# Minibinder variants against an Alienimonas DUF433 protein

The binding site on this DUF433 domain-containing protein from Alienimonas posed a mixed chemical problem. Aliphatic and aromatic side chains lay beside positively charged and hydrogen-bonding groups, so a binder had to cover nonpolar surface while accommodating its polar neighbours.

Target sequence: MSAPEVAGSAVIQVDPEILGGMPVFAGTRVPVDTLFVYLRKGYRVEDFCDHFPAVTAEQAGAVLEWTGRQLAAAA

Starting minibinder, 79 residues: MSVEEVFKIFREVIQFYSDLEDGKVEASKKAIKKYKKLKKRLQKFLKEISKEDPDLKGVVKDILALIKAILKLLKKRLS

The two are predicted to dock like this:
Amino acid sequence: MSAPEVAGSAVIQVDPEILGGMPVFAGTRVPVDTLFVYLRKGYRVEDFCDHFPAVTAEQAGAVLEWTGRQLAAAA
Amino acid sequence: MSVEEVFKIFREVIQFYSDLEDGKVEASKKAIKKYKKLKKRLQKFLKEISKEDPDLKGVVKDILALIKAILKLLKKRLS
């Protein structure tokens, strides 16, 4: 319940053999933080997914939804 | 160097690292030369980025860390 999922599968993967353990979108080598850097620079989620096609819109959306829930719970 | 160029480099570096780890590309001395040149270019650009743009600095530092890992792997495979 405290991790982003798509169809019951985890969206975030941490593996020391993948980019030194940087959190990545599962099944890819794309850092999760890259999504947030794109958004902070004014790019859309669609632009991010076009640039990193291994990441699905569902995975990106799951991370955004989960992050929002965590922030709301911390308030 | 523009934000768009930095993101393009980021995508290319991530893709190359992935392809190298997956065995889809072979290590070569040309790749070592390319990434040493890119490292120097990005280190110079990092000095030029405004102190008020920490996100762009962060991306460039992430790319540099990936290039360091790429160079280590390339050298290991060619040794």
């Amino acid at each position: 319940m405290s991790a982003p999922e798509v169809a019951g599968s985890a969206v975030i993967q941490v593996d020391p053999e993948i980019l030194g353990g940087m959190p990545v979108f599962a099944g890819t080598r794309v850092p999760v933080d890259t999504l947030f850097v794109y958004l902070r620079k004014g790019y859309r989620v669609e632009d991010f997914c076009d640039h990193f096609p291994a990441v699905t819109a569902e995975q990106a959306g799951a991370v955004l939804e989960w992050t929002g829930r965590q922030l709301a719970a911390a308030a | 160097m523009s934000v768009e160029e930095v993101f393009k480099i980021f995508r290319e570096v991530i893709q190359f690292y992935s392809d190298l780890e997956d065995g889809k590309v072979e290590a070569s001395k040309k790749a070592i030369k390319k990434y040493k040149k890119l490292k120097k270019r990005l280190q110079k650009f990092l000095k030029e980025i405004s102190k008020e743009d920490p996100d762009l600095k962060g991306v460039v530092k992430d790319i540099l860390a990936l290039i360091k890992a790429i160079l280590k792997l390339l050298k290991k495979r060619l040794s």

All structures and effects here came from building and comparing computed models, not from measurement.

In the starting design, helix 1 of the binder set Phe7 against the target's Val37, Tyr38, Lys41 and Tyr43. Further along that helix, Phe10, Arg11, Ile14, Ser18 and Glu21 covered a stretch formed by the target's Thr34, His51, Phe52 and Arg29. The binder's loop residue Asp53 and helix 3 residue Asp55 formed salt bridges with target Lys41 and Arg40, respectively, while Val59 and Leu66 in helix 3 touched target Val37 and Leu19.

Each variant was compared with the template, meaning the best design up to that point, beginning with the starting design. A change was carried forward only if it improved predicted binding. All changes were in the binder.

## Phe7Leu

Phe7Leu left predicted binding essentially unchanged. Leucine kept the contacts with target Tyr38 and Tyr43 but did not reach Val37 or Lys41 as the ring had. Elsewhere, binder Asp62 came against target Met22, and binder Ser18 lost its hydrogen bond to target Arg29. In this background, a smaller hydrophobic side chain seemed to be tolerated.

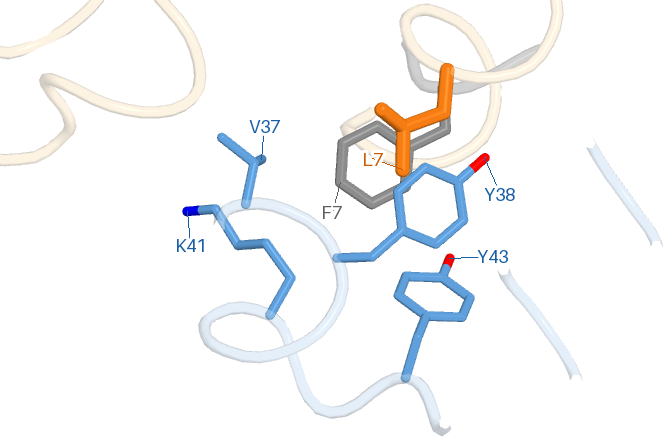
Phe7Leu, with the old side chain in gray, the new one in orange, and target Val37, Tyr38, Lys41 and Tyr43 in blue. Dashes in these pictures mark polar contacts in a single prediction; a bond that most other predictions lack is treated as absent in the text.

## Arg11Gln

Arg11Gln was predicted to be neutral. Arginine had hydrogen-bonded to target His51 and lain against both His51 and Phe52. Glutamine gave up Phe52 but stayed on His51 and bonded to its backbone, suggesting that a positive charge was not required here.

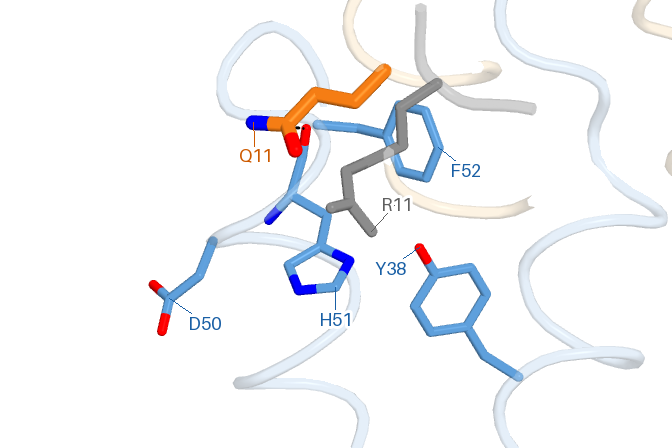
Arg11Gln beside target Tyr38, Asp50, His51 and Phe52.

## Phe10Thr

Predicted affinity decreased with Phe10Thr. The phenyl ring had rested on target Thr34, whereas the threonine could not be placed reliably. A short, branched side chain may have covered too little of the target, and threonine is also a relatively poor helix former.

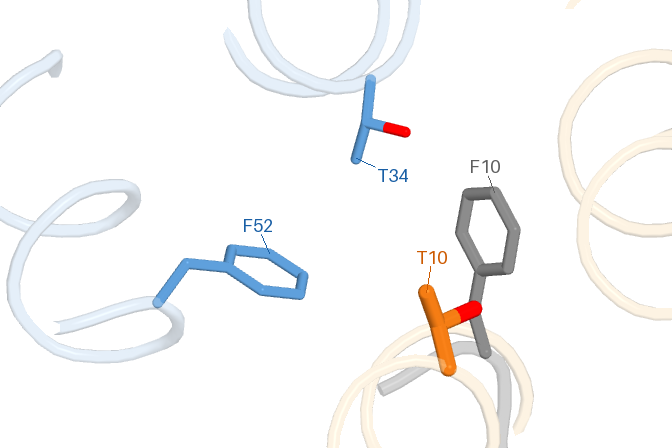
Phe10Thr with target Thr34 and Phe52.

## Glu21His

Glu21His made little difference to predicted binding. Histidine still lay against target Arg29, but the salt bridge made by glutamate was gone. That ion pair apparently contributed little, as is often the case where water competes for the charges.

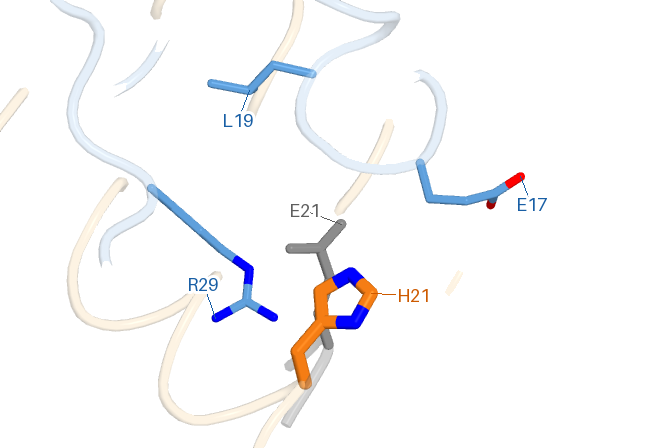
Glu21His near target Glu17, Leu19 and Arg29.

## Glu21Gly

The predicted effect of Glu21Gly was neutral too. Without a side chain, the position lost its salt bridge and only grazed target Arg29. Binder Ser18 also lost its hydrogen bond to that arginine, while binder Tyr17 gained one to the backbone of target Leu19, which may have offset the losses.

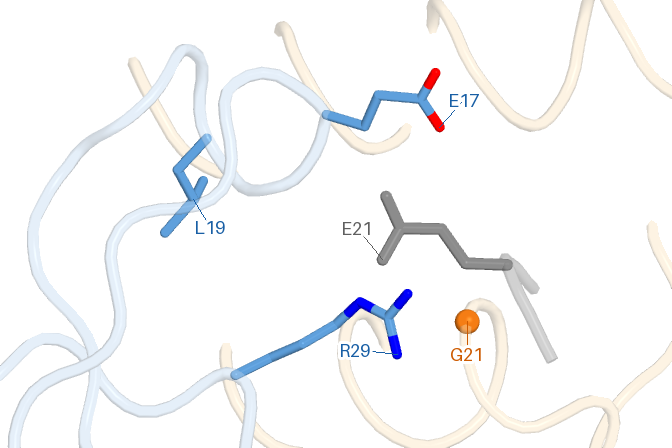
Glu21Gly with target Glu17, Leu19 and Arg29.

## Phe10Gln

Phe10Gln improved predicted binding and entered the template. Where phenylalanine had simply leaned on target Thr34, glutamine hydrogen-bonded to it and also touched target Phe52, although the bond between binder Ser18 and target Arg29 was lost. Since threonine had fared worse, polarity alone was probably not enough, and glutamine's longer reach may have mattered.

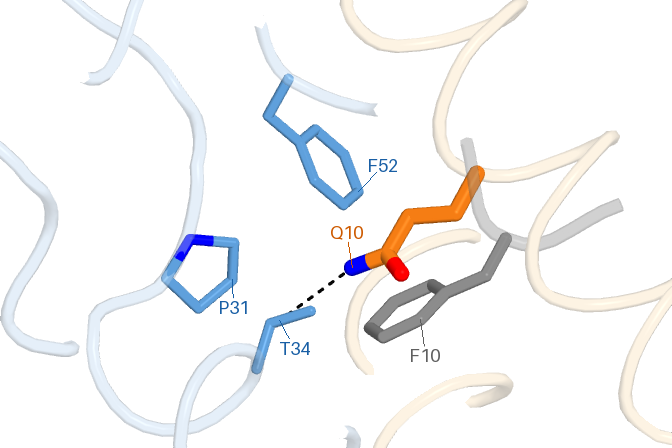
Phe10Gln among target Pro31, Thr34 and Phe52.

## Arg11Trp

Arg11Trp was predicted to be strongly deleterious. In place of arginine's contacts with target His51 and Phe52, no dependable arrangement emerged for tryptophan. The rigid indole may have been too bulky for a spot that had accepted flexible arginine and glutamine.

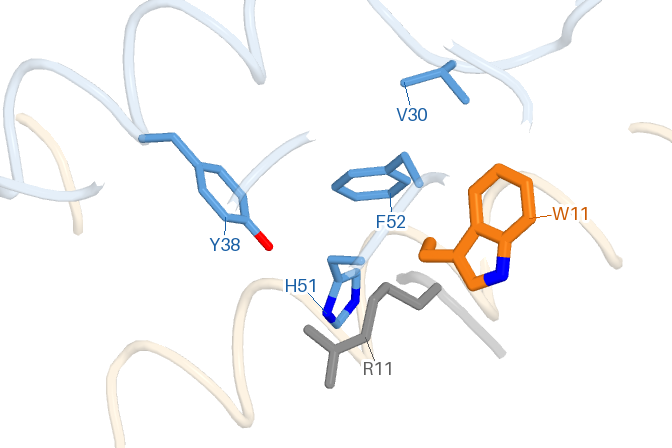
Arg11Trp with target Val30, Tyr38, His51 and Phe52.

## Ala65Met

With Ala65Met, predicted affinity increased. The alanine in helix 3 had scarcely reached Leu19 in a target loop, while methionine settled against it. The longer, flexible side chain probably buried more of that leucine's nonpolar surface. The template now carried Phe10Gln + Ala65Met.

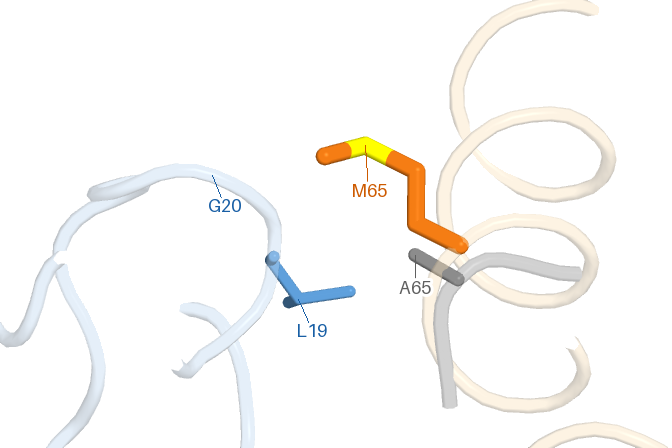
Ala65Met beside target Leu19 and Gly20.

## Phe7Glu

Phe7Glu sharply reduced predicted binding. In this template the ring lay against target Val37, Tyr38 and Tyr43, and the glutamate that replaced it had no well-defined position. Putting a carboxylate on that largely nonpolar patch was probably costly, even with target Lys41 nearby.

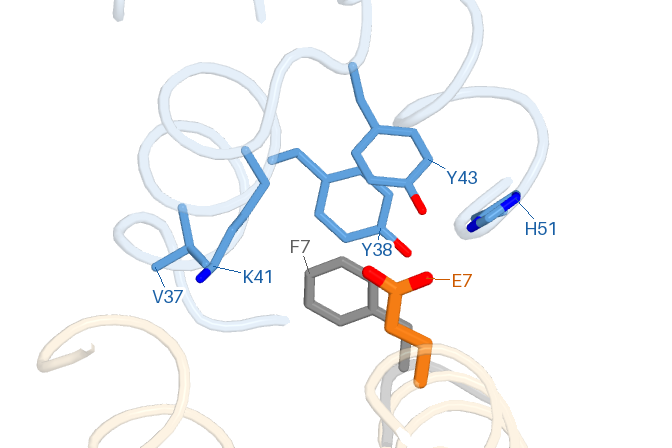
The Phe7Glu variant laid onto the template's pose, with target Val37, Tyr38, Lys41, Tyr43 and His51.

## Ile9Ala

Ile9Ala had a negative predicted effect. Neither residue at this helix 1 position made a consistent contact with the target, though target Arg29 lost its contact with binder Ile14 and gained one with binder Leu66. The contacts did not clearly explain the result. Isoleucine may have supported the binder's own fold.

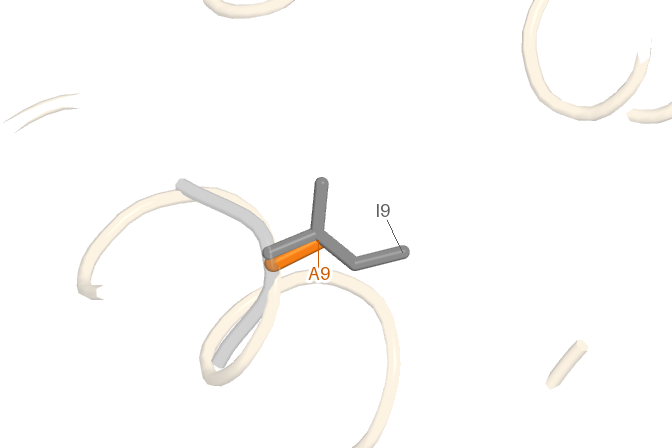
Ile9Ala, with no target residue close enough to be drawn.

## Asp55Tyr

Predicted affinity decreased greatly with Asp55Tyr. Aspartate had touched target Val37 and Arg40 and formed a salt bridge with the latter, while the placement of tyrosine was uncertain. Loss of the charge pairing, the added bulk or both could have been responsible.

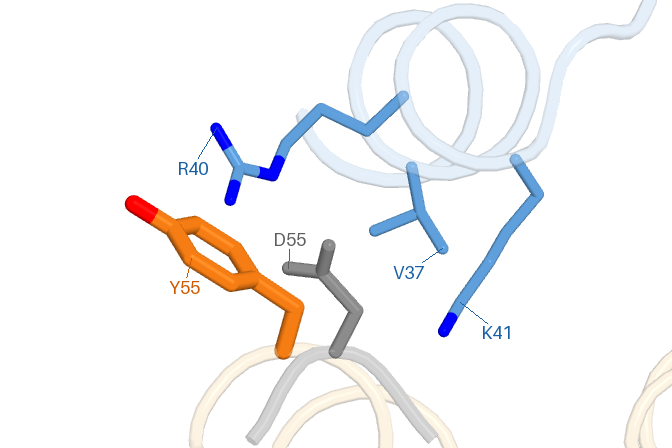
Asp55Tyr near target Val37, Arg40 and Lys41.

## Phe7Ile

The predicted effect of Phe7Ile was strongly negative. Isoleucine found no reliable seat where phenylalanine had covered target Val37, Tyr38 and Tyr43. Because it is also hydrophobic, the result suggested that shape mattered, with a branched chain substituting poorly for a flat ring.

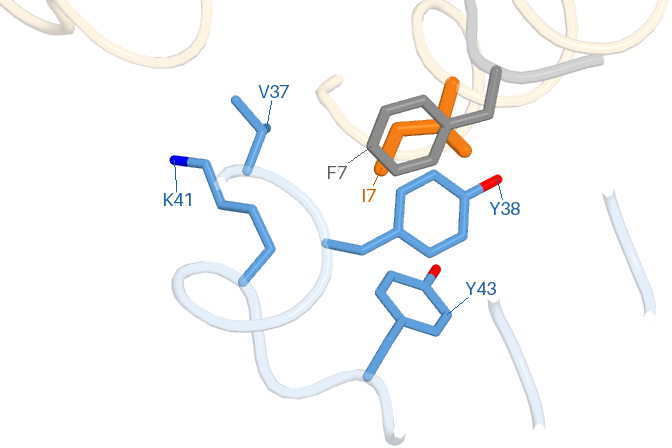
Phe7Ile with target Val37, Tyr38, Lys41 and Tyr43.

## Phe7Leu, revisited

On the Phe10Gln + Ala65Met template, Phe7Leu greatly reduced predicted binding. Leucine again held target Tyr38 and Tyr43 and missed Val37. Binder Val3 gained a contact with target Lys41, and binder Ile14 lost one with target Arg29. These shifts did not clearly account for the contrast with the earlier neutral outcome, but they came with a lesson: tolerance in one background need not carry over to another.

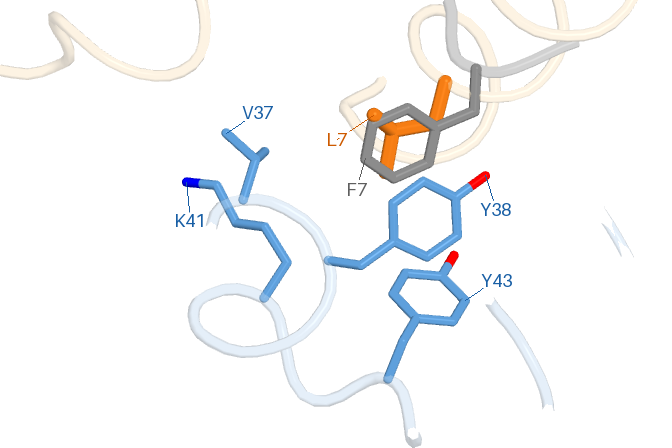
Phe7Leu in the later template, with target Val37, Tyr38, Lys41 and Tyr43.

## Asp53His

Asp53His was predicted to be highly deleterious. The loop aspartate had paired with target Lys41, and the histidine could not be positioned with any certainty. Being mostly uncharged at neutral pH, it was probably unable to replace that salt bridge.

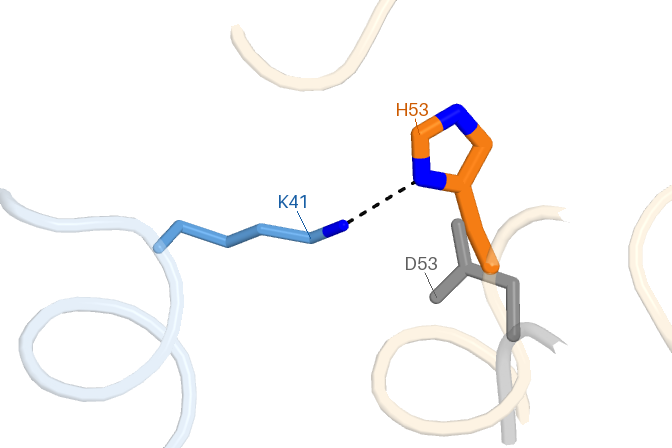
Asp53His beside target Lys41.

## Arg11Lys

Predicted binding stayed about the same with Arg11Lys. Lysine remained against target His51 but lacked arginine's hydrogen bond and its contact with Phe52. New contacts from binder Val3 to target Lys41 and from binder Leu66 to target Arg29 may have made up the difference.

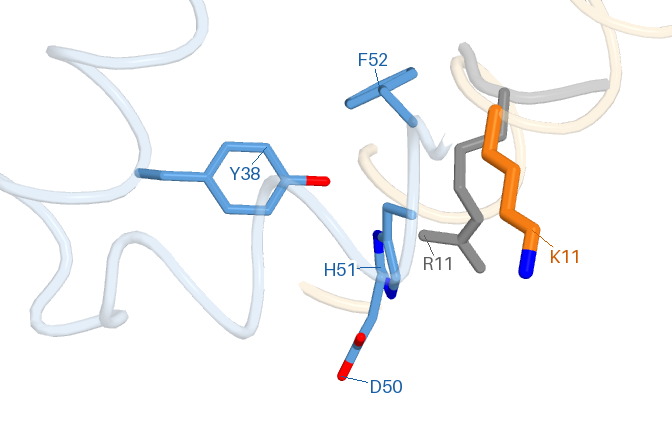
Arg11Lys with target Tyr38, Asp50, His51 and Phe52.

## Leu66Asp

Leu66Asp was predicted to be beneficial and was carried forward. This helix 3 position exchanged a nonpolar contact with target Leu19 for a salt bridge with target Arg29. Binder Glu21 lost its own bridge to that arginine, and binder Val3 came against target Lys41. Position 66 may have been the better place from which to pair with the arginine, especially with binder Met65 already covering the target leucine.

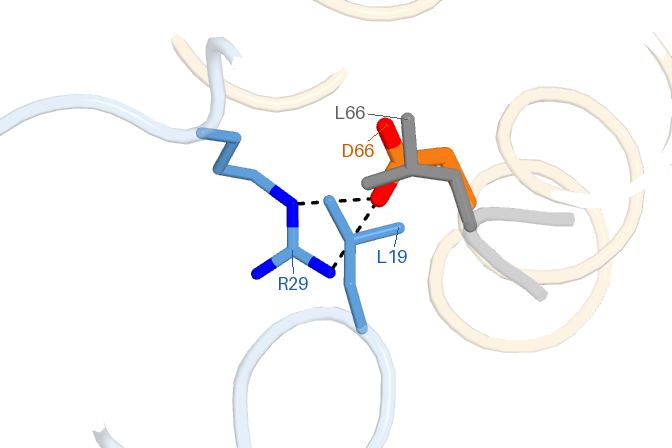
Leu66Asp with target Leu19 and Arg29.

## Arg11Ser

Arg11Ser increased predicted affinity and joined the template. Serine touched target His51 and hydrogen-bonded to its backbone. It gave up arginine's contact with target Phe52, which binder Ile14 picked up, while binder Gln10 lost its hydrogen bond to target Thr34. Glutamine at position 11 had also bonded to that backbone without a predicted gain, albeit in an earlier template, so serine's small size may have helped by letting the helix settle against the target.

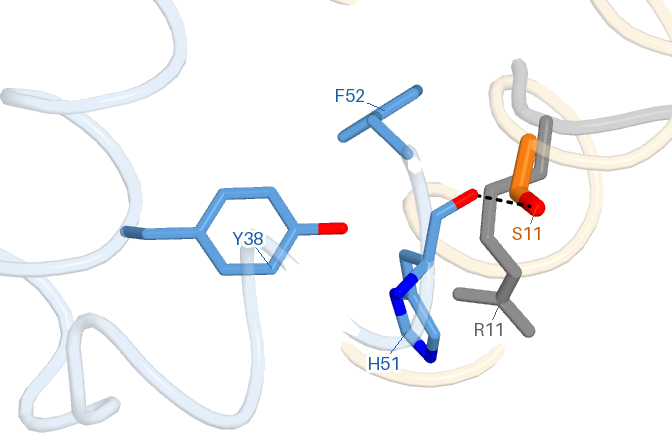
Arg11Ser near target Tyr38, His51 and Phe52.

## Phe7Tyr

Predicted binding was much reduced by Phe7Tyr. Phenylalanine had nestled among target Val37, Tyr38, Lys41 and Tyr43, but the model with tyrosine gave no trustworthy placement. The added hydroxyl may have lacked either room or a hydrogen-bonding partner.

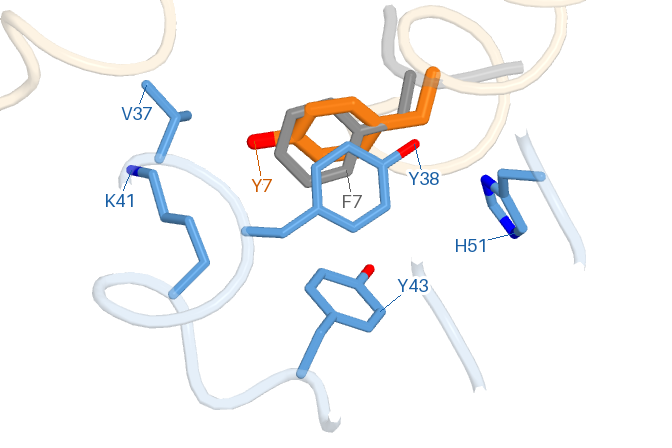
Phe7Tyr with target Val37, Tyr38, Lys41, Tyr43 and His51.

## Tyr17Phe

Tyr17Phe was neutral for predicted binding, so tyrosine stayed. At this helix 1 position, either ring lay against target Arg29, which suggested that the hydroxyl added little in this template.

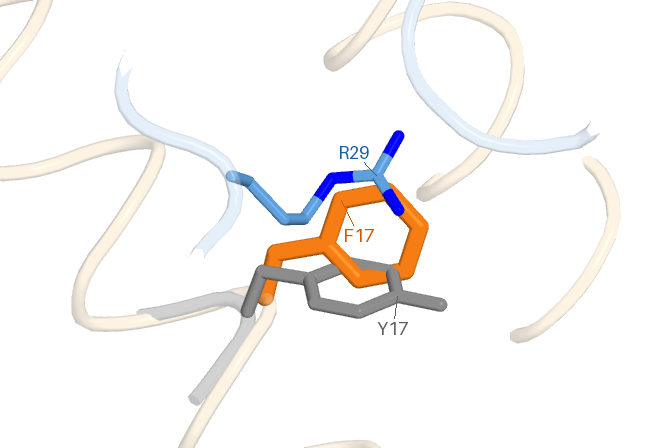
Tyr17Phe beside target Arg29.

## Phe10Gln + Arg11Ser + Ala65Met + Leu66Asp

The best design overall combined Phe10Gln + Arg11Ser + Ala65Met + Leu66Asp. Its predicted binding was greatly improved over the starting design, and its interface was modelled with confidence.

Final sequence: MSVEEVFKIQSEVIQFYSDLEDGKVEASKKAIKKYKKLKKRLQKFLKEISKEDPDLKGVVKDILMDIKAILKLLKKRLS

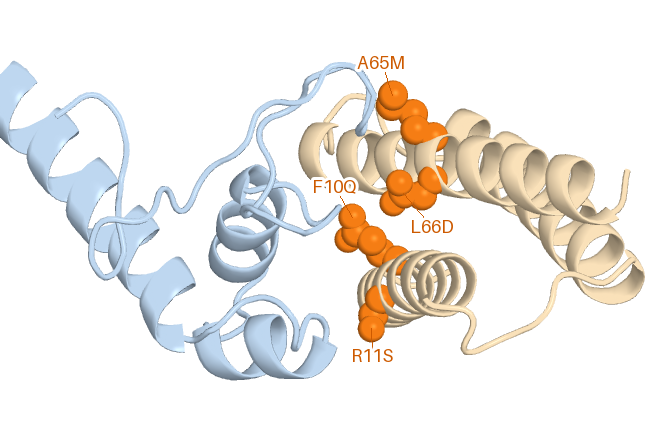
The whole final complex, with the target in pale blue, the binder in pale orange and the side chains that differ from the start as orange spheres.

## What the predictions favored

At the patch formed by target Val37, Tyr38, Lys41 and Tyr43, the predictions favored phenylalanine at binder position 7. Glutamate, isoleucine and tyrosine were all strongly disfavored, and leucine was tolerated only in the starting background. The other favored nonpolar residue was methionine at binder position 65, long enough to reach target Leu19. Binder Val3, Ile14, Val59 and Asp62 also touched the target in the final model, but they were never varied.

The target's basic residues were best met by aspartates, with binder Asp53 facing Lys41, Asp55 facing Arg40 and Asp66 facing Arg29. Salt bridges were not all equal, since the one from binder Glu21 could be removed at little predicted cost. Near target Thr34, His51 and Phe52, the preference was for polar binder residues of suitable size: glutamine at position 10, which ended up against Phe52, and a small serine at position 11, bonded to the His51 backbone. Binder position 17 accepted either tyrosine or phenylalanine.

The predictions argued against replacing the binder's Phe7, trading Asp53 or Asp55 for a ring, placing bulky tryptophan at position 11 or shortening position 10 to threonine. They also favored keeping Ile9 over alanine, even though it made no steady contact with the target.